# Side-chain replacements in a minibinder against a response regulatory domain

The target was a response regulatory domain-containing protein from Alphaproteobacteria.

Target sequence: MPLSGKRILVVEDEPIIAFALEDMLLEDGADVVAVGSLEEGLDQAEAGVFDFAILDINLHGEKSYPIAFRLGSKGVRFVFASGYGDAEHPEELAHVTTLTKPYVLADIRNIAVGG

Starting binder: QSERERERRKLRAELAFVERLMEVVRARRDRLRRAAAEAGGADEETRRRLAKAERFLVILRRRKRRLERLLQ

Folding the sequences together gives this model.
């Protein structure tokens, strides 16, 4: 399985999207931790060990950037998932791959596999 | 007019995403059903996951119908 041995953090506040992402990643063999809030995401970024992360930019009206900074400081690869519309990142995160909905779920899989 | 065009693009993009989500949730439901049949019945965790998948499909079908009406 292409993600066997990978531990992936998903931070997504919409339950249907989180369910779909988790299912796809589990089917590929990943060990997935999915959480739905900035607080839970920060707890996981601080305490957990991950190979890859997928971060929704907006979590119940709050930006996920604190999670991104913590993961970056630990050397964890991640991508942003964005709702429809323009998204501007802090300059320190301008290089991060951002997938705008309706992103192709396979693109997330491919990025996760590549690392 | 360019605002109207932008809004229609957003609606089409959302519809496409809803349809992709429906495909994924349906496949998960079907996999859970097969696993339960092979095990001679669903345990409590599998039943909860099946109920969630069915609930999500209801929500997604309603979203799809709404988006289709808005695009007519």
């Amino acid at each position: 399985m292409p993600l066997s041995g990978k531990r992936i953090l998903v931070v997504e506040d919409e339950p249907i999207i989180a369910f779909a992402l988790e299912d796809m990643l589990l089917e590929d063999g990943a060990d997935v931790v999915a959480v739905g809030s900035l607080e839970e995401g920060l707890d996981q970024a601080e305490a957990g060990v991950f190979d890859f992360a997928i971060l929704d930019i907006n979590l119940h009206g709050e930006k996920s950037y604190p999670i991104a900074f913590r993961l970056g400081s630990k050397g964890v690869r991640f991508v942003f998932a964005s709702g429809y519309g323009d998204a501007e990142h802090p300059e320190e995160l301008a290089h991060v791959t951002t997938l705008t909905k309706p992103y192709v779920l396979a693109d997330i899989r491919n990025i996760a596999v590549g690392g | 007019q360019s605002e109207r065009e932008r809004e229609r693009r957003k609606l089409r993009a959302e519809l496409a995403f809803v349809e992709r989500l429906m495909e994924v949730v349906r496949a998960r439901r079907d996999r859970l059903r097969r696993a339960a049949a092979e095990a001679g019945g669903a345990d409590e965790e599998t039943r909860r996951r099946l109920a969630k998948a069915e609930r999500f499909l209801v929500i997604l079908r309603r979203r799809k119908r709404r988006l289709e009406r808005l695009l007519q």

All structures and effects described here were computed by structure prediction, not measured.

## Contacts along the two binder helices

The first candidate carried L32H, replacing a helix 1 leucine with no steady target contact. Of the two, this candidate and the reference (the best design so far, initially the starting binder), the reference was the better predicted binder. The candidate could not be placed reliably on the target, and the leucine's contacts offered no explanation.

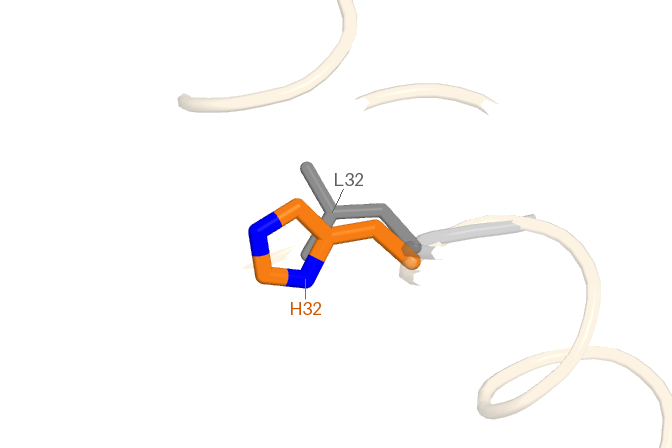
L32H overlaid on the reference pose, with the old side chain gray, the new one orange and no target residue (otherwise blue) near enough to draw. Only one of the repeated predictions is pictured each time, with dashes for its possible hydrogen bonds; the discussion ignores those that don't recur across predictions.

L21Y+V25I+R63L changed residues that touched target I17, F19 and E14, respectively, the last through a salt bridge. Binding was expected to match that of the reference, which was retained. In a shifted pose, binder Y21 hydrogen-bonded to target D23, I25 grazed the same aspartate, and L63 leaned on target I16. Gains and losses may have cancelled.

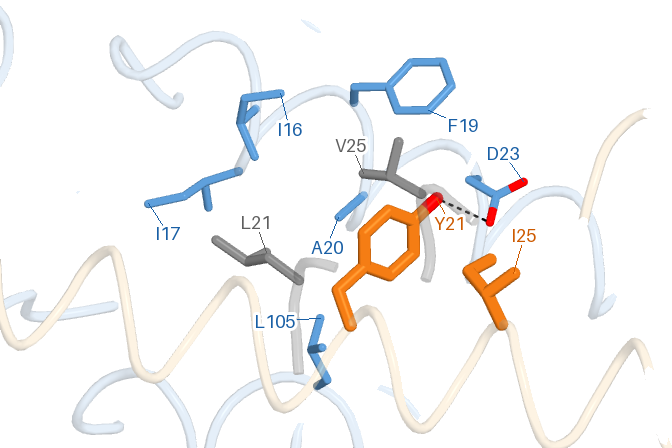
L21Y+V25I with target I16, I17, F19, A20 and D23.

R28Q replaced an arginine that lay against target F19 and formed a salt bridge with target D23. The predicted effect on binding was destabilizing. No dependable pose emerged, possibly because neutral glutamine gave up both reach and charge pairing.

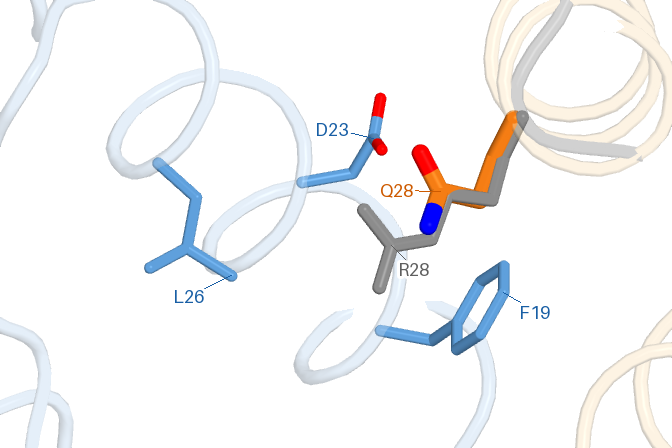
R28Q overlaid on the reference pose near target F19, D23 and L26.

F56L removed a helix 2 ring that covered target P15, I16 and F19. By prediction, the candidate probably bound worse. Its placement was uncertain; leucine may have been too small to span this hydrophobic patch.

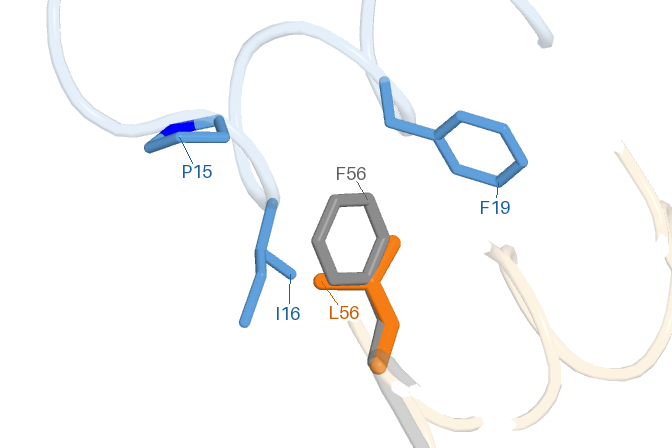
F56L overlaid on the reference pose near target P15, I16 and F19.

R28K kept the positive charge of the arginine contacting target F19 and D23. Computed binding was weaker, with no settled pose. Charge alone apparently could not substitute for arginine's flat, hydrogen-bonding guanidinium group in this setting.

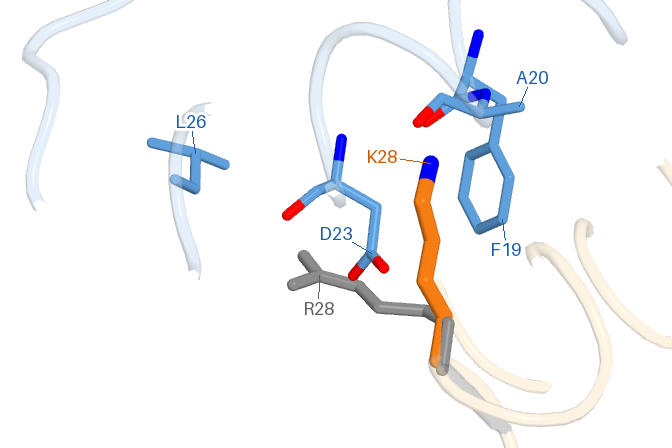
R28K overlaid on the reference pose near target F19 and D23.

F17V shortened a helix 1 residue nestled among target I17, K101, P102 and Y103. Between candidate and reference, the prediction favored the reference. The binding geometry was unresolved, and valine probably could not fill the space left by the ring.

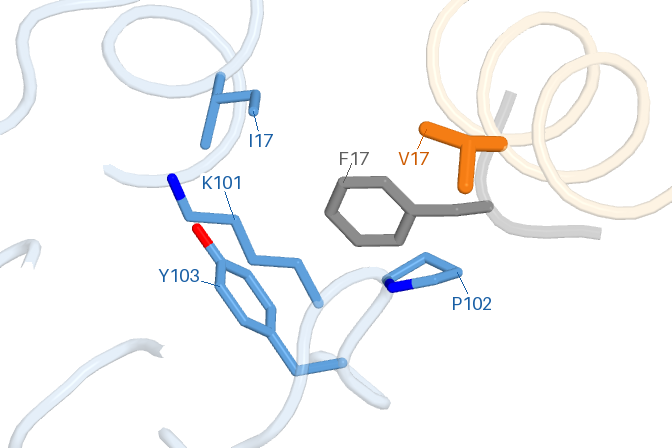
F17V with target I17, K101, P102 and Y103.

L60V altered a helix 2 leucine resting on target I16. Binding was expected to be weaker than the reference's. No reliable arrangement was found; valine's shorter reach or lower helix propensity could have been responsible.

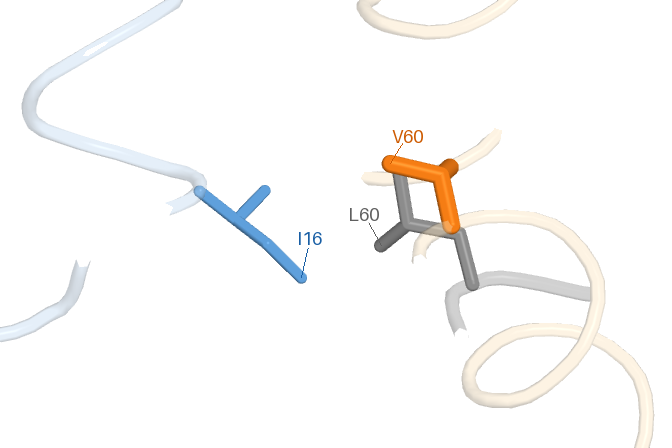
L60V with target I16.

## Positions around target I16, F19 and D23

R28Q+L32H+K52M changed the arginine paired with target D23, the nearby leucine without steady contacts, and a lysine lying on target F19. The combination was predicted to be strongly stabilizing for binding and became the reference. Binder Q28 hydrogen-bonded to the backbone of target A20, binder H32 hydrogen-bonded to target D23, and binder M52 stayed on target F19. Binder R49 also gained contact with target F19 and a salt bridge to target E22. Since R28Q and L32H had each been unfavorable alone, their effects appeared to depend on context, perhaps with histidine taking over the aspartate that arginine released. The share due to K52M was not isolated.

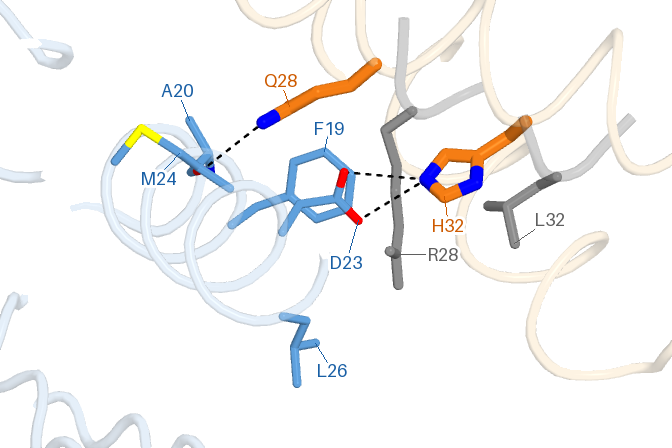
R28Q+L32H with target F19, A20, D23, M24 and L26.

L60K put a charge in place of the leucine touching target I16. As modelled, the candidate probably bound far worse than the new reference. It lacked a credible pose, which, together with L60V, suggested that this contact needed both nonpolar character and adequate length.

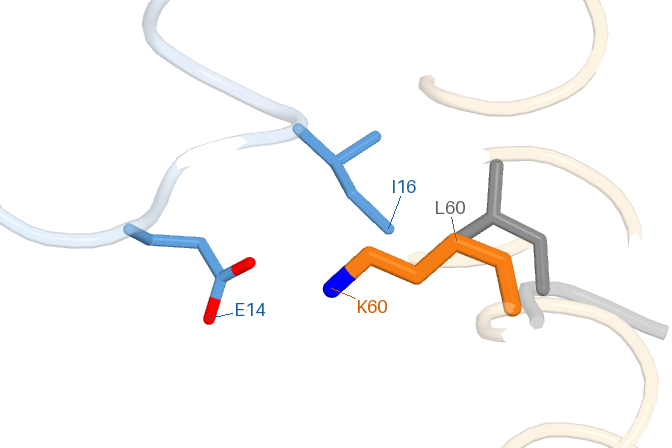
L60K overlaid on the reference pose near target E14 and I16.

F17Y+Q28R+R49D altered the ring against target I17, P102 and Y103, the glutamine bonded to target A20, and the arginine paired with target E22 and D23. Computed binding was much weaker, and the placement was unclear. Aspartate may have been repelled by the acidic pair, although the added hydroxyl or restored arginine could also have interfered.

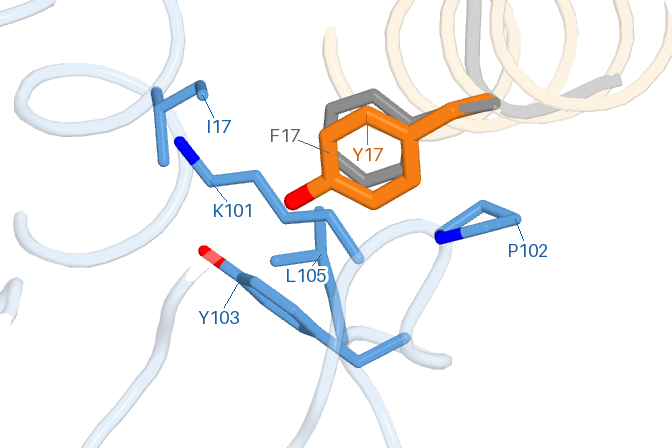
F17Y overlaid on the reference pose near target I17, P102 and Y103.

Q28W+A53M+F56K replaced the same glutamine, an alanine against target F19, and the ring over target P15, I16 and F19. Of candidate and reference, the reference was by far the better predicted binder. New contacts could not be assigned. Crowding by the larger side chains and a charge on the hydrophobic patch were both plausible causes.

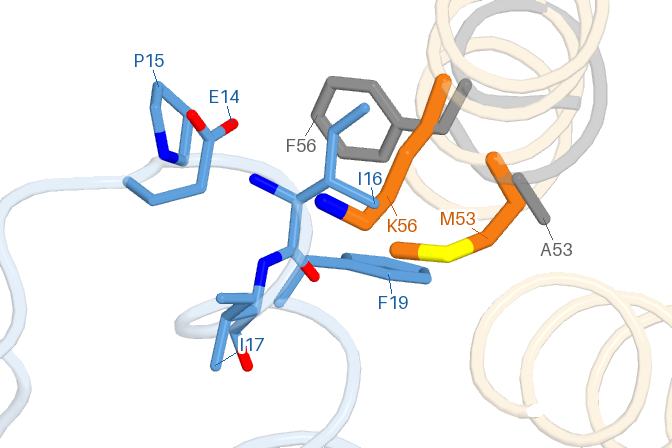
A53M+F56K overlaid on the reference pose near target P15, I16 and F19.

## Helix 1 and neighboring positions

A35R lengthened a helix 1 residue that had no persistent target contact. Binding was expected to be stronger, and the candidate became the reference. Binder R35 formed a salt bridge with target E27, while binder R49 lost its bridge to target E22. The long cationic side chain probably helped by reaching an acid that alanine could not.

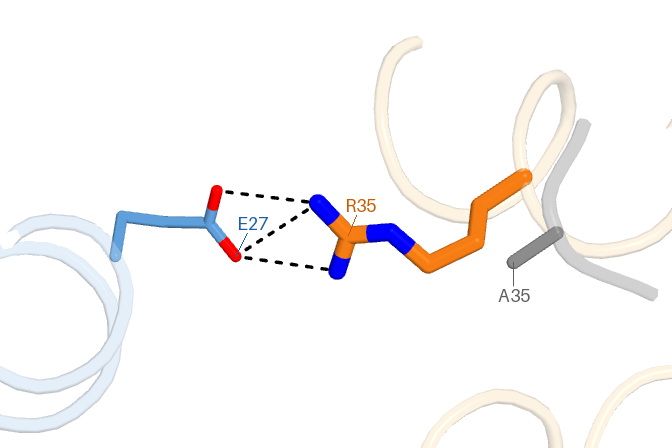
A35R with target E27.

F17M+V25L+Q28E changed the ring on target I17, K101 and P102, a valine brushing target I16, F19 and A20, and the glutamine against target A20 and D23. The predicted effect was strongly destabilizing for binding. Binder L25 settled on target F19, but M17 lost target I17, and E28 lost the backbone hydrogen bond while sitting beside target D23. Repulsion between the acids and loss of the ring may both have contributed.

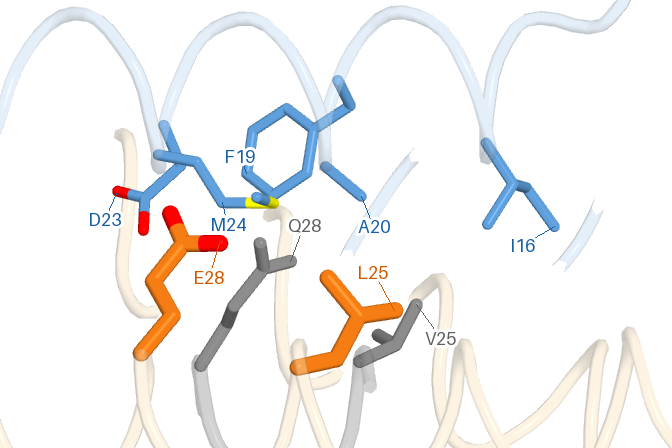
V25L+Q28E with target I16, F19, A20 and D23.

V24I+G41V+L50F altered a valine skimming target A20 and M24, plus loop and helix 2 residues without steady contacts. By prediction, the candidate probably bound about equally, and it was not kept. Binder I24 rested on target M24 and P102 without evident net benefit, while the other two replacements stayed out of contact.

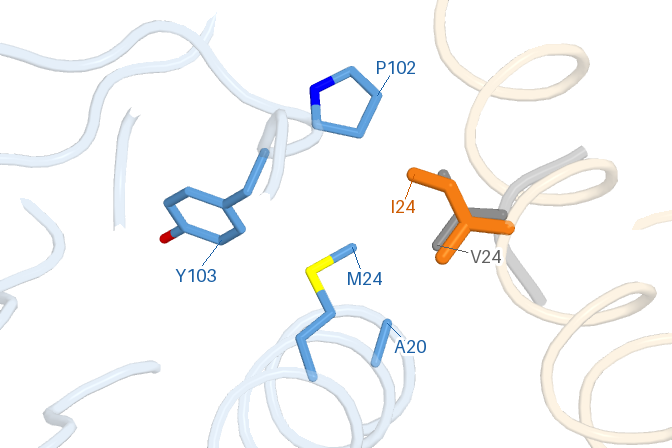
V24I with target A20, M24, P102 and Y103.

F17V+R31K+F56I replaced the rings on target I17 and I16, respectively, and an arginine bridging target D23 and E27. Computed binding was far weaker, with no trustworthy pose. This agreed with the earlier single replacements of either ring, though the effect of R31K could not be separated.

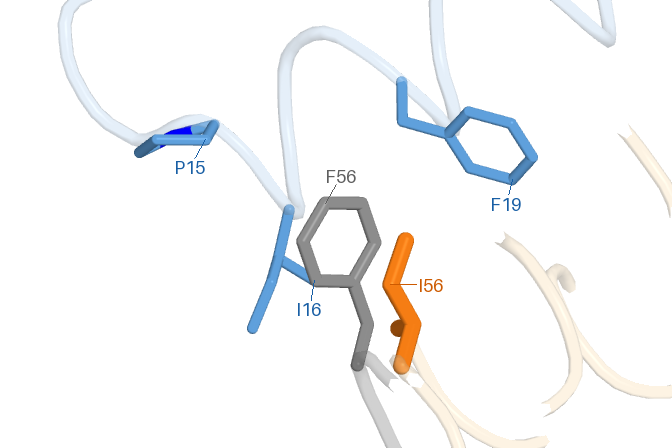
F56I with target P15, I16 and F19.

Q28Y+R31H+R35H changed the glutamine bonded to target A20 and both arginines paired with target E27. Of the two designs, the reference was predicted to bind much better. The candidate's position was undetermined. Mostly neutral histidines would probably have forfeited the salt bridges, and tyrosine may have fitted poorly.

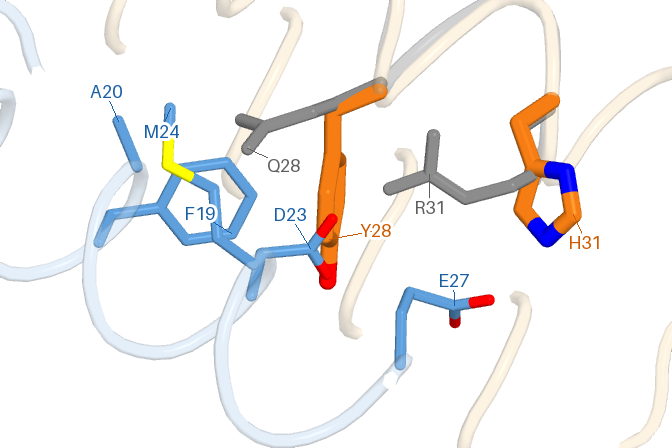
Q28Y+R31H overlaid on the reference pose near target A20, D23 and E27.

H32F exchanged the histidine hydrogen-bonded to target D23 for a nonpolar ring. Binding was expected to be stronger, and this candidate became the reference. Binder F32 lay against target F19 and D23, suggesting that aromatic packing outweighed the lost hydrogen bond. Farther away, binder E14 gained a salt bridge with target K101, and binder A16 and F17 reached target P102 and L105, respectively.

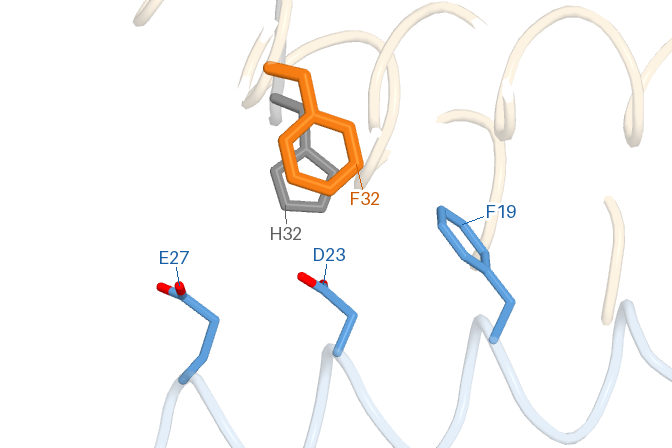
H32F with target F19, D23 and E27.

A27E added a negative charge at a helix 1 position with no steady target contact. The replacement was predicted to be neutral for binding and was not adopted. The glutamate also found no partner, which probably explained the result.

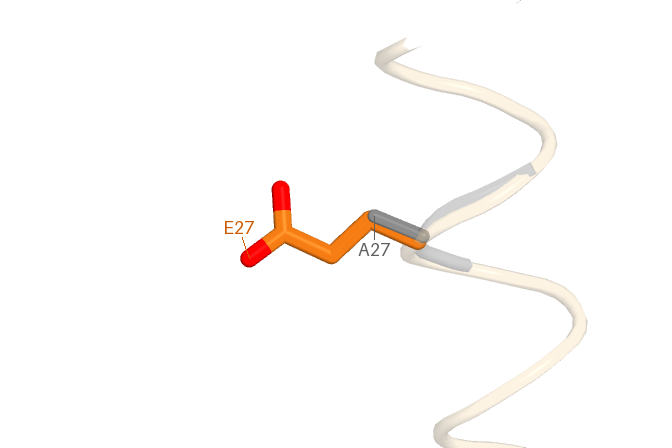
A27E, with no target residue close enough to draw.

E38A removed a helix 1 charge that likewise had no lasting contact with the target. As modelled, the candidate probably bound about as well as the reference, which stayed in place. The alanine also lay outside the interface, where the charge apparently mattered little.

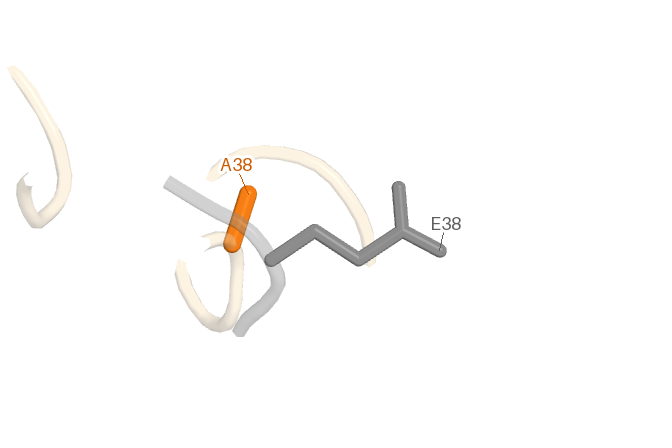
E38A, with no target residue within drawing range.

## The whole interface

The best design carried R28Q+L32F+A35R+K52M. It had a confidently modelled interface and was predicted to bind far better than the starting binder.

Final binder: QSERERERRKLRAELAFVERLMEVVRAQRDRFRRRAAEAGGADEETRRRLAMAERFLVILRRRKRRLERLLQ

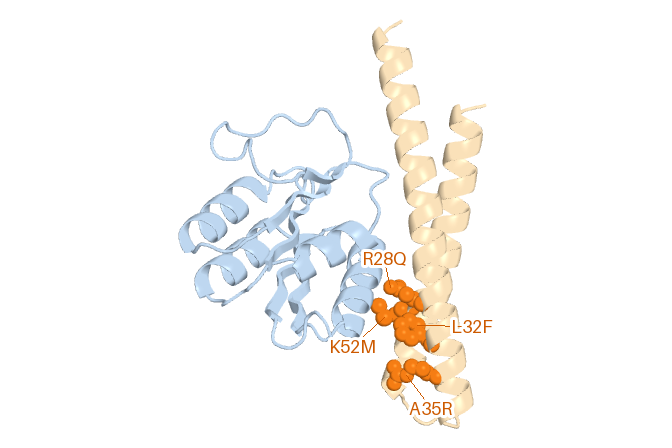
The final complex, with the target pale blue, the binder pale orange and side chains differing from the start as orange spheres.

The predictions favored large hydrophobic side chains at binder F17, against target I17 and the stretch from K101 to L105; at binder F56, over target P15, I16 and F19; and at binder L60, on target I16. Binder F32, R49, M52 and A53 further surrounded target F19, with phenylalanine preferred to histidine at position 32.

Near target D23 and E27, the predictions favored neutral hydrogen bonding or positive charge. Binder Q28 reached the backbone of target A20, but was favored only when introduced with the replacements at 32 and 52. Binder R31 paired with both acids, and arginine was preferred to alanine at 35, although its salt bridge was not evident in the final model.

The predictions argued against smaller side chains at binder positions 17, 56 and 60, and against lysine at 60. Less certainly, because these came only in combinations, they also disfavored acids at 28 or 49, bulky rings at 28, and loss of the arginine at 31.